The target is a VapC family toxin from a type II toxin-antitoxin system of Cyanophyceae. The site is a largely helical surface with a hydrophobic middle and polar edges, and the binder is a nanobody.

Target sequence: MVIHPTFTNDAEKAKLIEMTKDAIVVAPASIDWEVGNAFSAMLKRSRIDLQQAIEAIEVYQEIPLEIVEIDLKEAVRLAAKFNIYAYDAYILQCAIEHRLPLISLDKNLVEIAKREGIQVIEVEPS

Starting nanobody: QVQLVESGGGLVQAGGSLRLSCAASGFIYFILLMTWYRQAPGKEREWVAAIASFGGKTHYADSVKGRFTISRDNAKNTVYLQMNSLKPEDTAVYYCSVLEIVALPVFEHYWGQGTQVTVSA

In silico complex, binder last:
């Protein structure tokens, strides 16, 4: 499950990069819609242009992702319990249901994951 | 923080060649796409070429096809733009751009400071 590989320092960064090359990224089915939302937001803010967005999406689609099902009822229970938005609840439920480690830059999601007994691979954003 | 260091710009006569480099450092994890842009005085910034972080797929603007070659050294996180058969209309500030995956579905985009390329007739 990605969450996504991220890094905390130079030595751990090199190790995490190597681990990521061999890791399978696992995501809920909504990942493509969330990626589409991210690109549309960048386009609206003029941070990238359409050519760059299309090429970036083509590369993203080559990333080996394993799309897994989640129990929607349990995901909604998590959203209610922790007062979090749907995608964060889907990621959290994905980690729980499939017994996978979580990687996130969202400190609130990381704290929730730890309290739920999910292994968290911690990273520090730059 | 991601840092992009561009180099290789300069003054060259028409028909000549230059090789631009852009070294990326401080990124958190996946650099998804590296892109070259250029901007001539009084004109809008123009997309030039792009290379995928893996798979080796490249794209070129029609104005530079056959003359420019983009390449990447993944071990150095460096992208190159080999510019051959340069023309005065290639005169511009050339910018490196990096799009990284921060943590899916979160992306960040970075610009280099630019390097001047001047092609004299």
């Amino acid at each position: 499950m990605v969450i996504h590989p991220t890094f905390t320092n130079d030595a751990e960064k090199a190790k995490l990069i190597e681990m990521t090359k061999d890791a399978i990224v696992v995501a809920p089915a909504s990942i493509d819609w969330e990626v589409g939302n991210a690109f549309s937001a960048m386009l609206k803010r003029s941070r990238i242009d359409l050519q760059q967005a299309i090429e970036a999406i083509e590369v993203y689609q080559e990333i080996p992702l394993e799309i897994v099902e989640i129990d929607l009822k349990e995901a909604v229970r998590l959203a209610a319990k922790f007062n979090i938005y749907a995608y964060d609840a889907y990621i959290l439920q994905c980690a729980i249901e499939h017994r996978l480690p979580l990687i996130s830059l969202d400190k609130n999601l990381v704290e929730i994951a730890k309290r739920e007994g999910i292994q968290v691979i911690e990273v520090e954003p730059s | 923080q991601v840092q992009l260091v561009e180099s290789g710009g300069g003054l060259v006569q028409a028909g000549g060649s230059l090789r631009l480099s852009c070294a990326a450092s401080g990124f958190i994890y996946f650099i998804l796409l590296m892109t070259w842009y250029r901007q001539a005085p009084g004109k809008e910034r123009e997309w030039v070429a792009a290379i995928a972080s893996f798979g080796g797929k490249t794209h070129y603007a029609d104005s530079v096809k056959g003359r420019f070659t983009i390449s990447r050294d993944n071990a150095k996180n460096t992208v190159y733009l080999q510019m051959n058969s340069l023309k005065p209309e290639d005169t511009a500030v050339y910018y490196c751009s990096v799009l990284e995956i921060v943590a899916l579905p979160v992306f960040e985009h970075y610009w280099g400071q630019g390097t001047q390329v001047t092609v004299s007739a």

Every structure here is computed, and every binding outcome is inferred from those models rather than measured. Numbering runs sequentially along each chain, not by an antibody scheme, and residues belong to the binder unless marked as the target's.

In the starting design, which is the first lead, CDR3 lays L99, P105 and F107 across a patch including target V35, F39 and M42. L32 and L33 of CDR1 and F54 of CDR2 cover the stretch from target Q52 to I63, while Y37, S97 and H109 hydrogen bond to target Q52.

Round 1, L33F/F54I, is predicted to impair binding severely. L33 normally rests on target Q52, E55 and A56, and F54 on target V59, E62 and I63, but the variant cannot be placed reliably. Crowding at 33 or loss of the ring at 54 could be responsible.

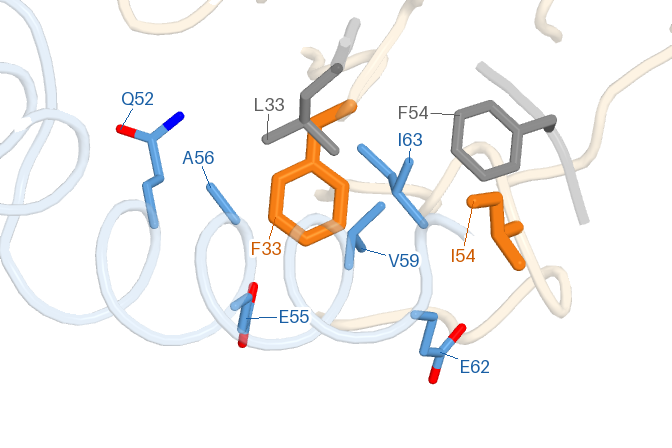
L33F/F54I beside target Q52, E55, A56, V59, E62 and I63, with old side chains gray, new ones orange and target residues blue. Throughout, dashed lines are the polar contacts of just the one model drawn; the discussion ignores those that don't recur across predictions.

In round 2, L99I/L104N in CDR3 is predicted to impair binding greatly. The pose shifts, and residue 99 leaves target F39 and M42 for target I48, Q52 and A56. N104 adds a hydrogen bond to target Y60, which may be poor compensation for losing leucine's nonpolar surface.

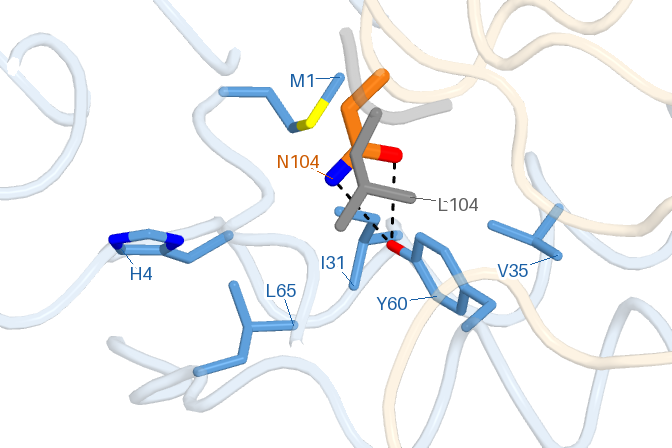
L104N near target I31, V35 and Y60.

Round 3 tries T35I/I101R, which is predicted to impair binding sharply. T35 in CDR1 only grazes target Q52, as I101 in CDR3 does target I63. No dependable pose emerges, and such light contacts do not explain why.

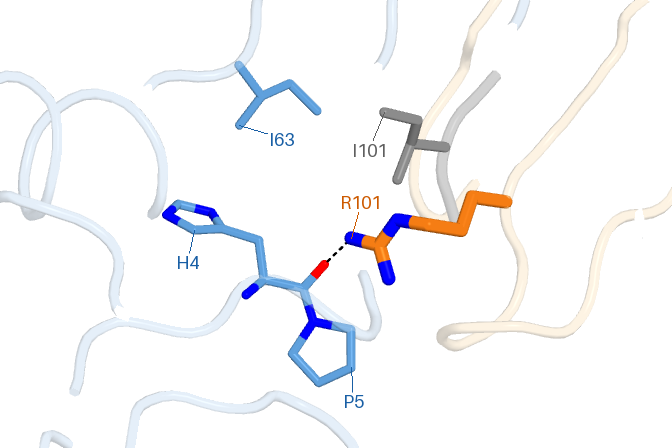
I101R with target H4, P5 and I63.

Round 4 brings F30L/A103V and is predicted to improve binding. In CDR1, F30 has no consistent partner, whereas L30 reaches target L16 and I63. In CDR3, A103 merely brushes target H4 and T6, whereas V103 nestles among target M1, I103, L105 and V123. The pose shifts, also bringing I28 onto target V123. Added hydrophobic burial is the likely benefit, though neither substitution is tested alone. Both carry forward in the current lead.

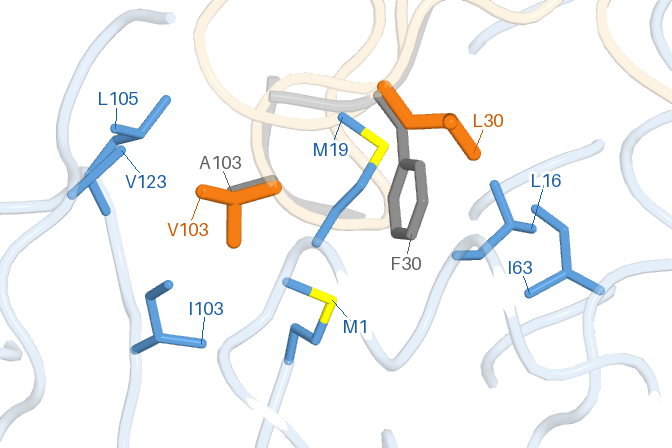
F30L/A103V among target M1, L16, I63, I103, L105 and V123.

Y29L/S53G/V103A, in round 5, is predicted to impair binding. Residue 29 moves from target T20 to V123, and residue 53 remains marginal at target V59. Alanine at 103 gives up valine's hydrophobic cluster for target S104, a plausible source of the loss.

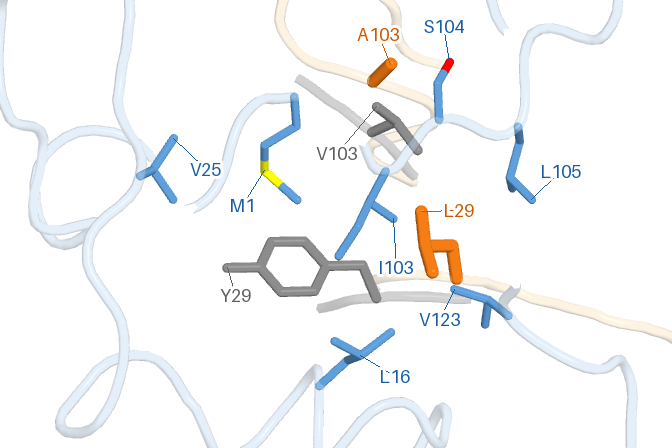
Y29L/V103A near target M1, I103, S104, L105 and V123.

For round 6, L33I/F54W is predicted to impair binding substantially. I33 loses target Q52, W54 loses target E62, and the shifted pose breaks the salt bridge from K57 to target E58. Both substitutions keep their chemical class, so shape may matter as well as hydrophobicity.

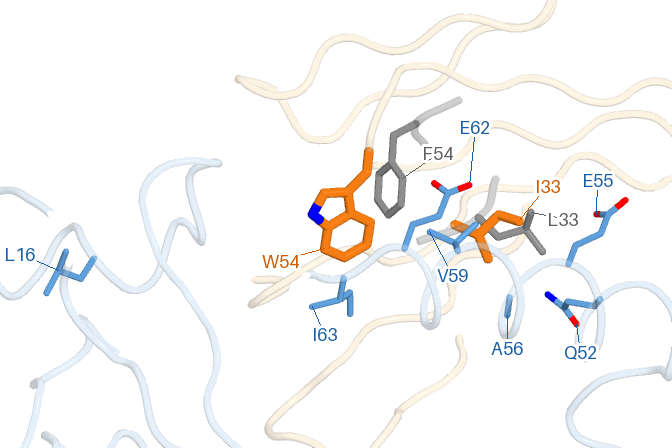
L33I/F54W against target Q52, E55, A56, V59, E62 and I63.

Round 7 combines Y29I/L33H/F107L and is predicted to impair binding severely. In the current lead, Y29 meets target T20, L33 lies against target A56 and its neighbors, and F107 spans target V35, A38, F39 and M42. The variant has no trustworthy pose. Leucine may cover the ring's patch incompletely, and histidine may be too polar at 33.

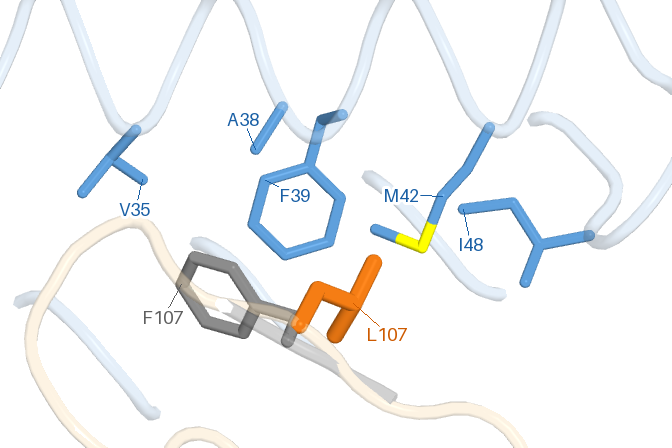
F107L by target V35, A38, F39 and M42, with the variant overlaid on the earlier design's pose.

In round 8, F27G/F54G is predicted to impair binding by a wide margin. Residue 27 loses its packing and backbone hydrogen bond with target S126, and G54 scarcely reaches target V59 and E62 as the pose moves. Glycine removes both rings and probably loosens the loops too.

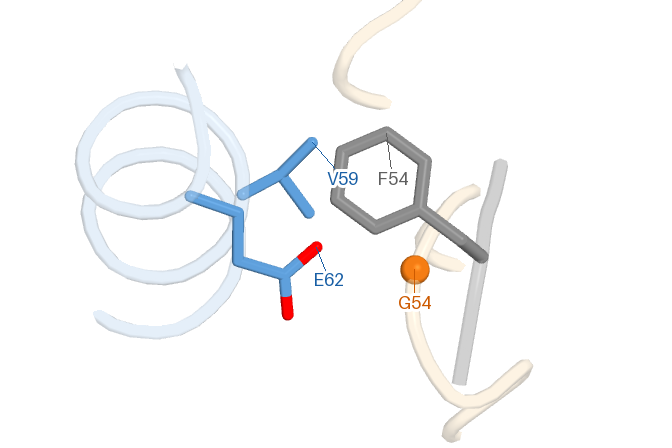
F54G near target V59 and E62, with the old binder overlaid on the new pose.

Round 9, L30F/H109Y, is predicted to impair binding greatly. F30 only skims target I17 and T20, leaving the target L16 and I63 contacts that leucine makes. Y109 lies against target I48 and Q52 but lacks histidine's hydrogen bonds to target Q52 and the R47 backbone. Either larger side chain may fit poorly.

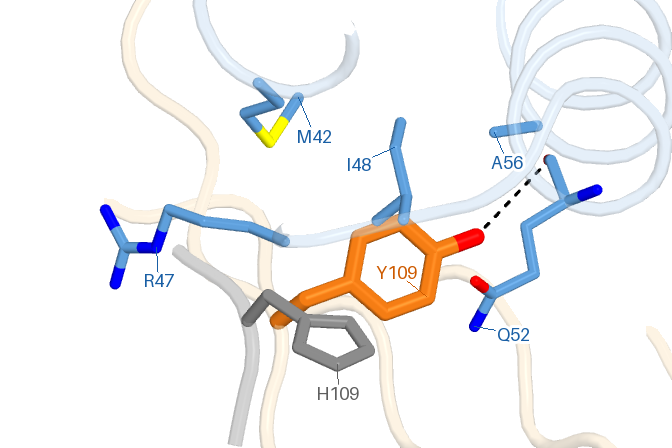
H109Y beside target R47, I48 and Q52.

F27Y/L32I/L104S follows in round 10 and is predicted to impair binding heavily. Beforehand, F27 touches target S126, L32 sits on target A56, V59 and Y60, and L104 on target M1 and Y60. Afterward, placement is uncertain. Serine's small polar side chain may be a poor substitute at 104, echoing the asparagine of round 2.

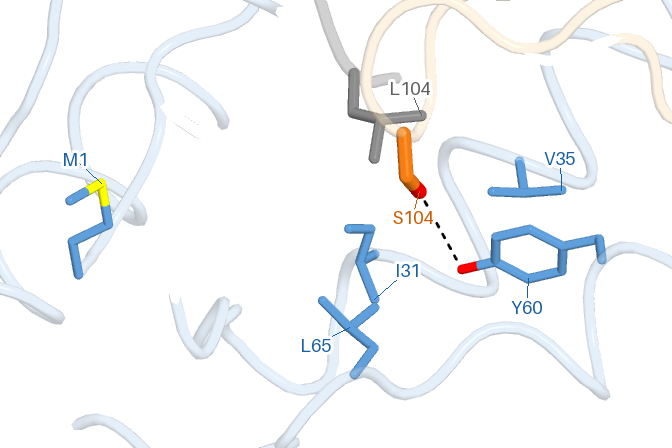
L104S among target M1, I31, V35, Y60 and L65.

Round 11 tests L33T/F54Y/V103A, which is predicted to impair binding strongly. No reliable pose is available to compare. The substitutions trim nonpolar surface facing target A56 and L105 and add a hydroxyl to the ring on target V59 and I63, any of which might contribute.

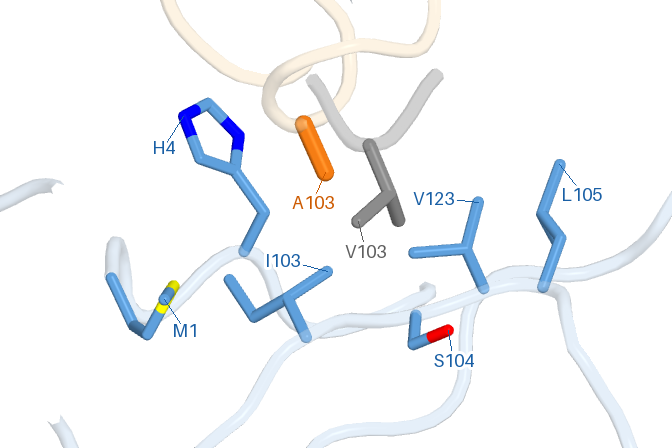
V103A with target M1, I103, L105 and V123.

In round 12, V103A/P105L/H109A is predicted to impair binding severely. P105 ordinarily fits against target I31, E34, V35 and Y87, and its ring may hold CDR3 in shape. With valine's packing surface and histidine's hydrogen-bonding groups also removed, the lack of a settled pose cannot be assigned to one change.

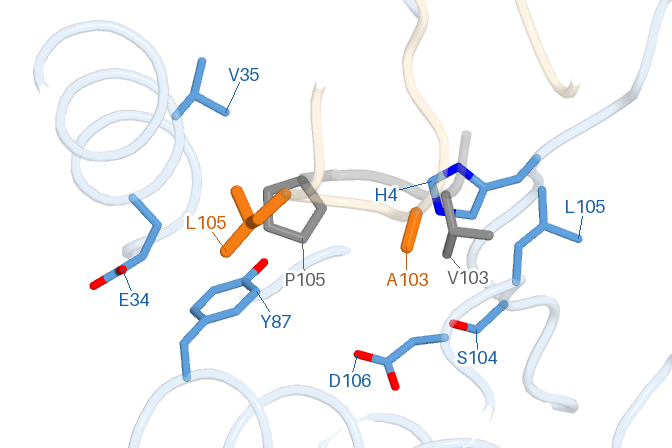
V103A/P105L near target E34, V35, Y87 and L105.

Round 13 introduces L32Y/L99V and is predicted to impair binding sharply. Y32 loses target A56 and Y60 and hardly meets target V59, suggesting that tyrosine does not fit leucine's space. V99 keeps target F39 but trades target M42 for Q52 and A56, and framework Y37 loses its hydrogen bond to target Q52.

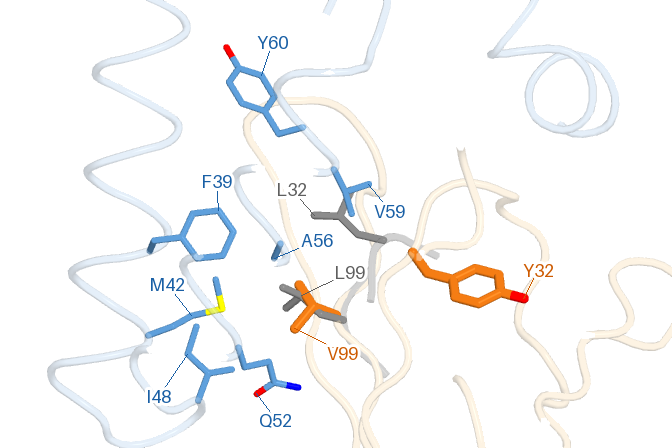
L32Y/L99V beside target F39, M42, Q52, A56, V59 and Y60.

Y29I/L32P/F54Y, in round 14, is predicted to impair binding greatly. The original residues contact target T20 and the surface around target V59, but the variant's contacts are unresolved. Proline could distort CDR1 while removing leucine's reach, although the other substitutions may share the blame.

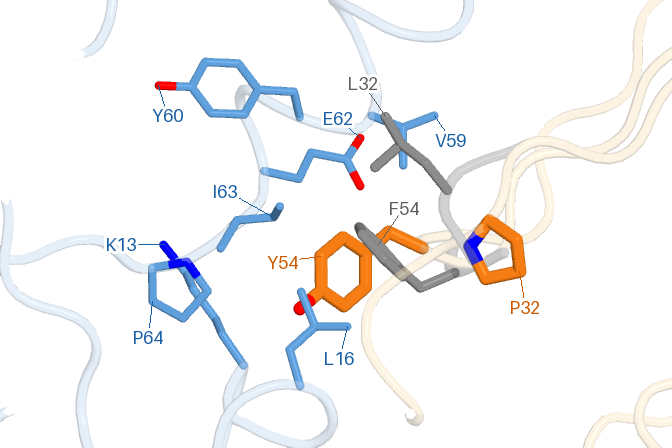
L32P/F54Y near target V59, Y60, E62 and I63, with the variant overlaid on the earlier design's pose.

Round 15, G26H/K57H/H109V, is predicted to improve binding. H26 retains the backbone hydrogen bond to target S126, which needs no particular side chain. In CDR2, residue 57 exchanges a salt bridge with target E58 for a hydrogen bond to target E62. V109 gives up histidine's hydrogen bonds and rests against target R47 and I48, so compact nonpolar packing apparently suffices there. The contacts do not single out the helpful change, and all three enter the current lead.

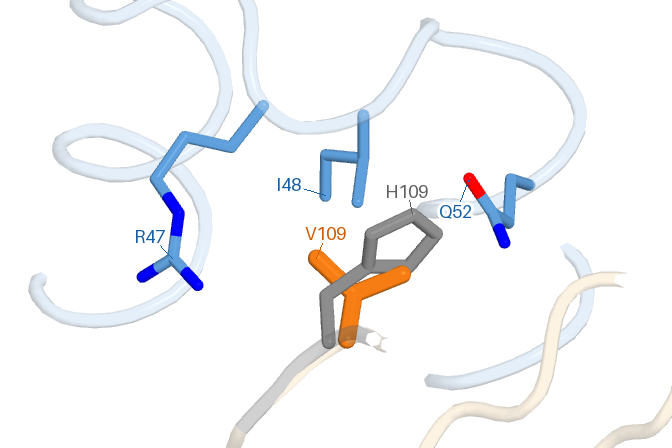
H109V beside target R47, I48 and Q52.

In round 16, L33T/V103A/V109A is predicted to impair binding. T33 keeps target A56 but loses target Q52 and E55. A103 leaves target I103 and L105 and only grazes target M1, while A109 is left with faint contact to target R47 and I48. The shorter side chains seem to underfill their sites.

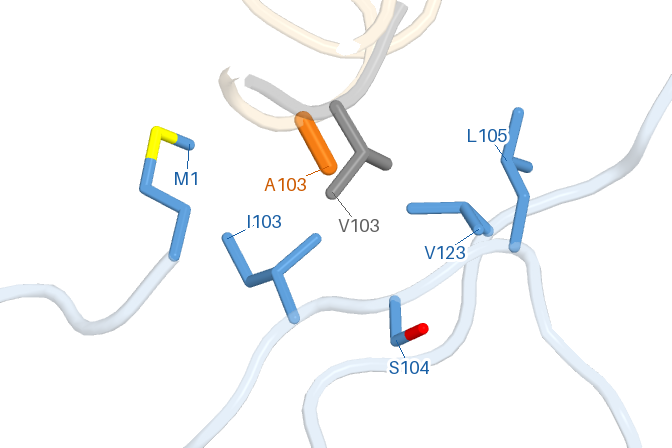
V103A near target M1, I103 and L105.

The best design overall comes from round 15. It carries G26H/F30L/K57H/A103V/H109V and is predicted to bind better than the start, with a confidently modelled interface.

Final nanobody: QVQLVESGGGLVQAGGSLRLSCAASHFIYLILLMTWYRQAPGKEREWVAAIASFGGHTHYADSVKGRFTISRDNAKNTVYLQMNSLKPEDTAVYYCSVLEIVVLPVFEVYWGQGTQVTVSA

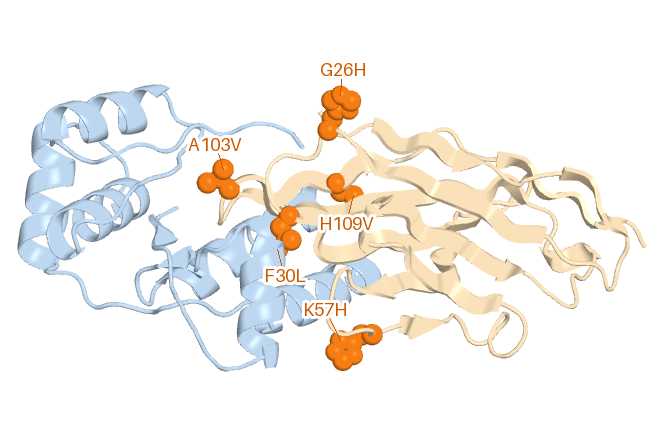
The whole final complex, with the target pale blue, the binder pale orange and side chains that differ from the start as orange spheres.

Against this target, the predictions favor closely fitted hydrophobic side chains. L32, L33 and F54 cover the stretch from target Q52 to I63, while L99, P105 and F107 cover the surface around target V35 and F39, and L104 meets target Y60. Medium aliphatic residues extend that core: leucine at 30 toward target I63, valine at 103 against target M1, I103 and L105, and valine at 109 beside target I48.

The favored design also keeps a polar rim. Y37 and S97 hydrogen bond to target Q52, H57 to target E62, and the backbone of residues 26 and 27 to target S126, while E108 forms a salt bridge with target R47.

The predictions disfavor designs that enlarge or reshape 32, 33 or 54, put polar residues at 33 or 104, or cut contacting side chains back to alanine or glycine. Because every round changes several residues, these preferences are firmer for the combinations than for any single position.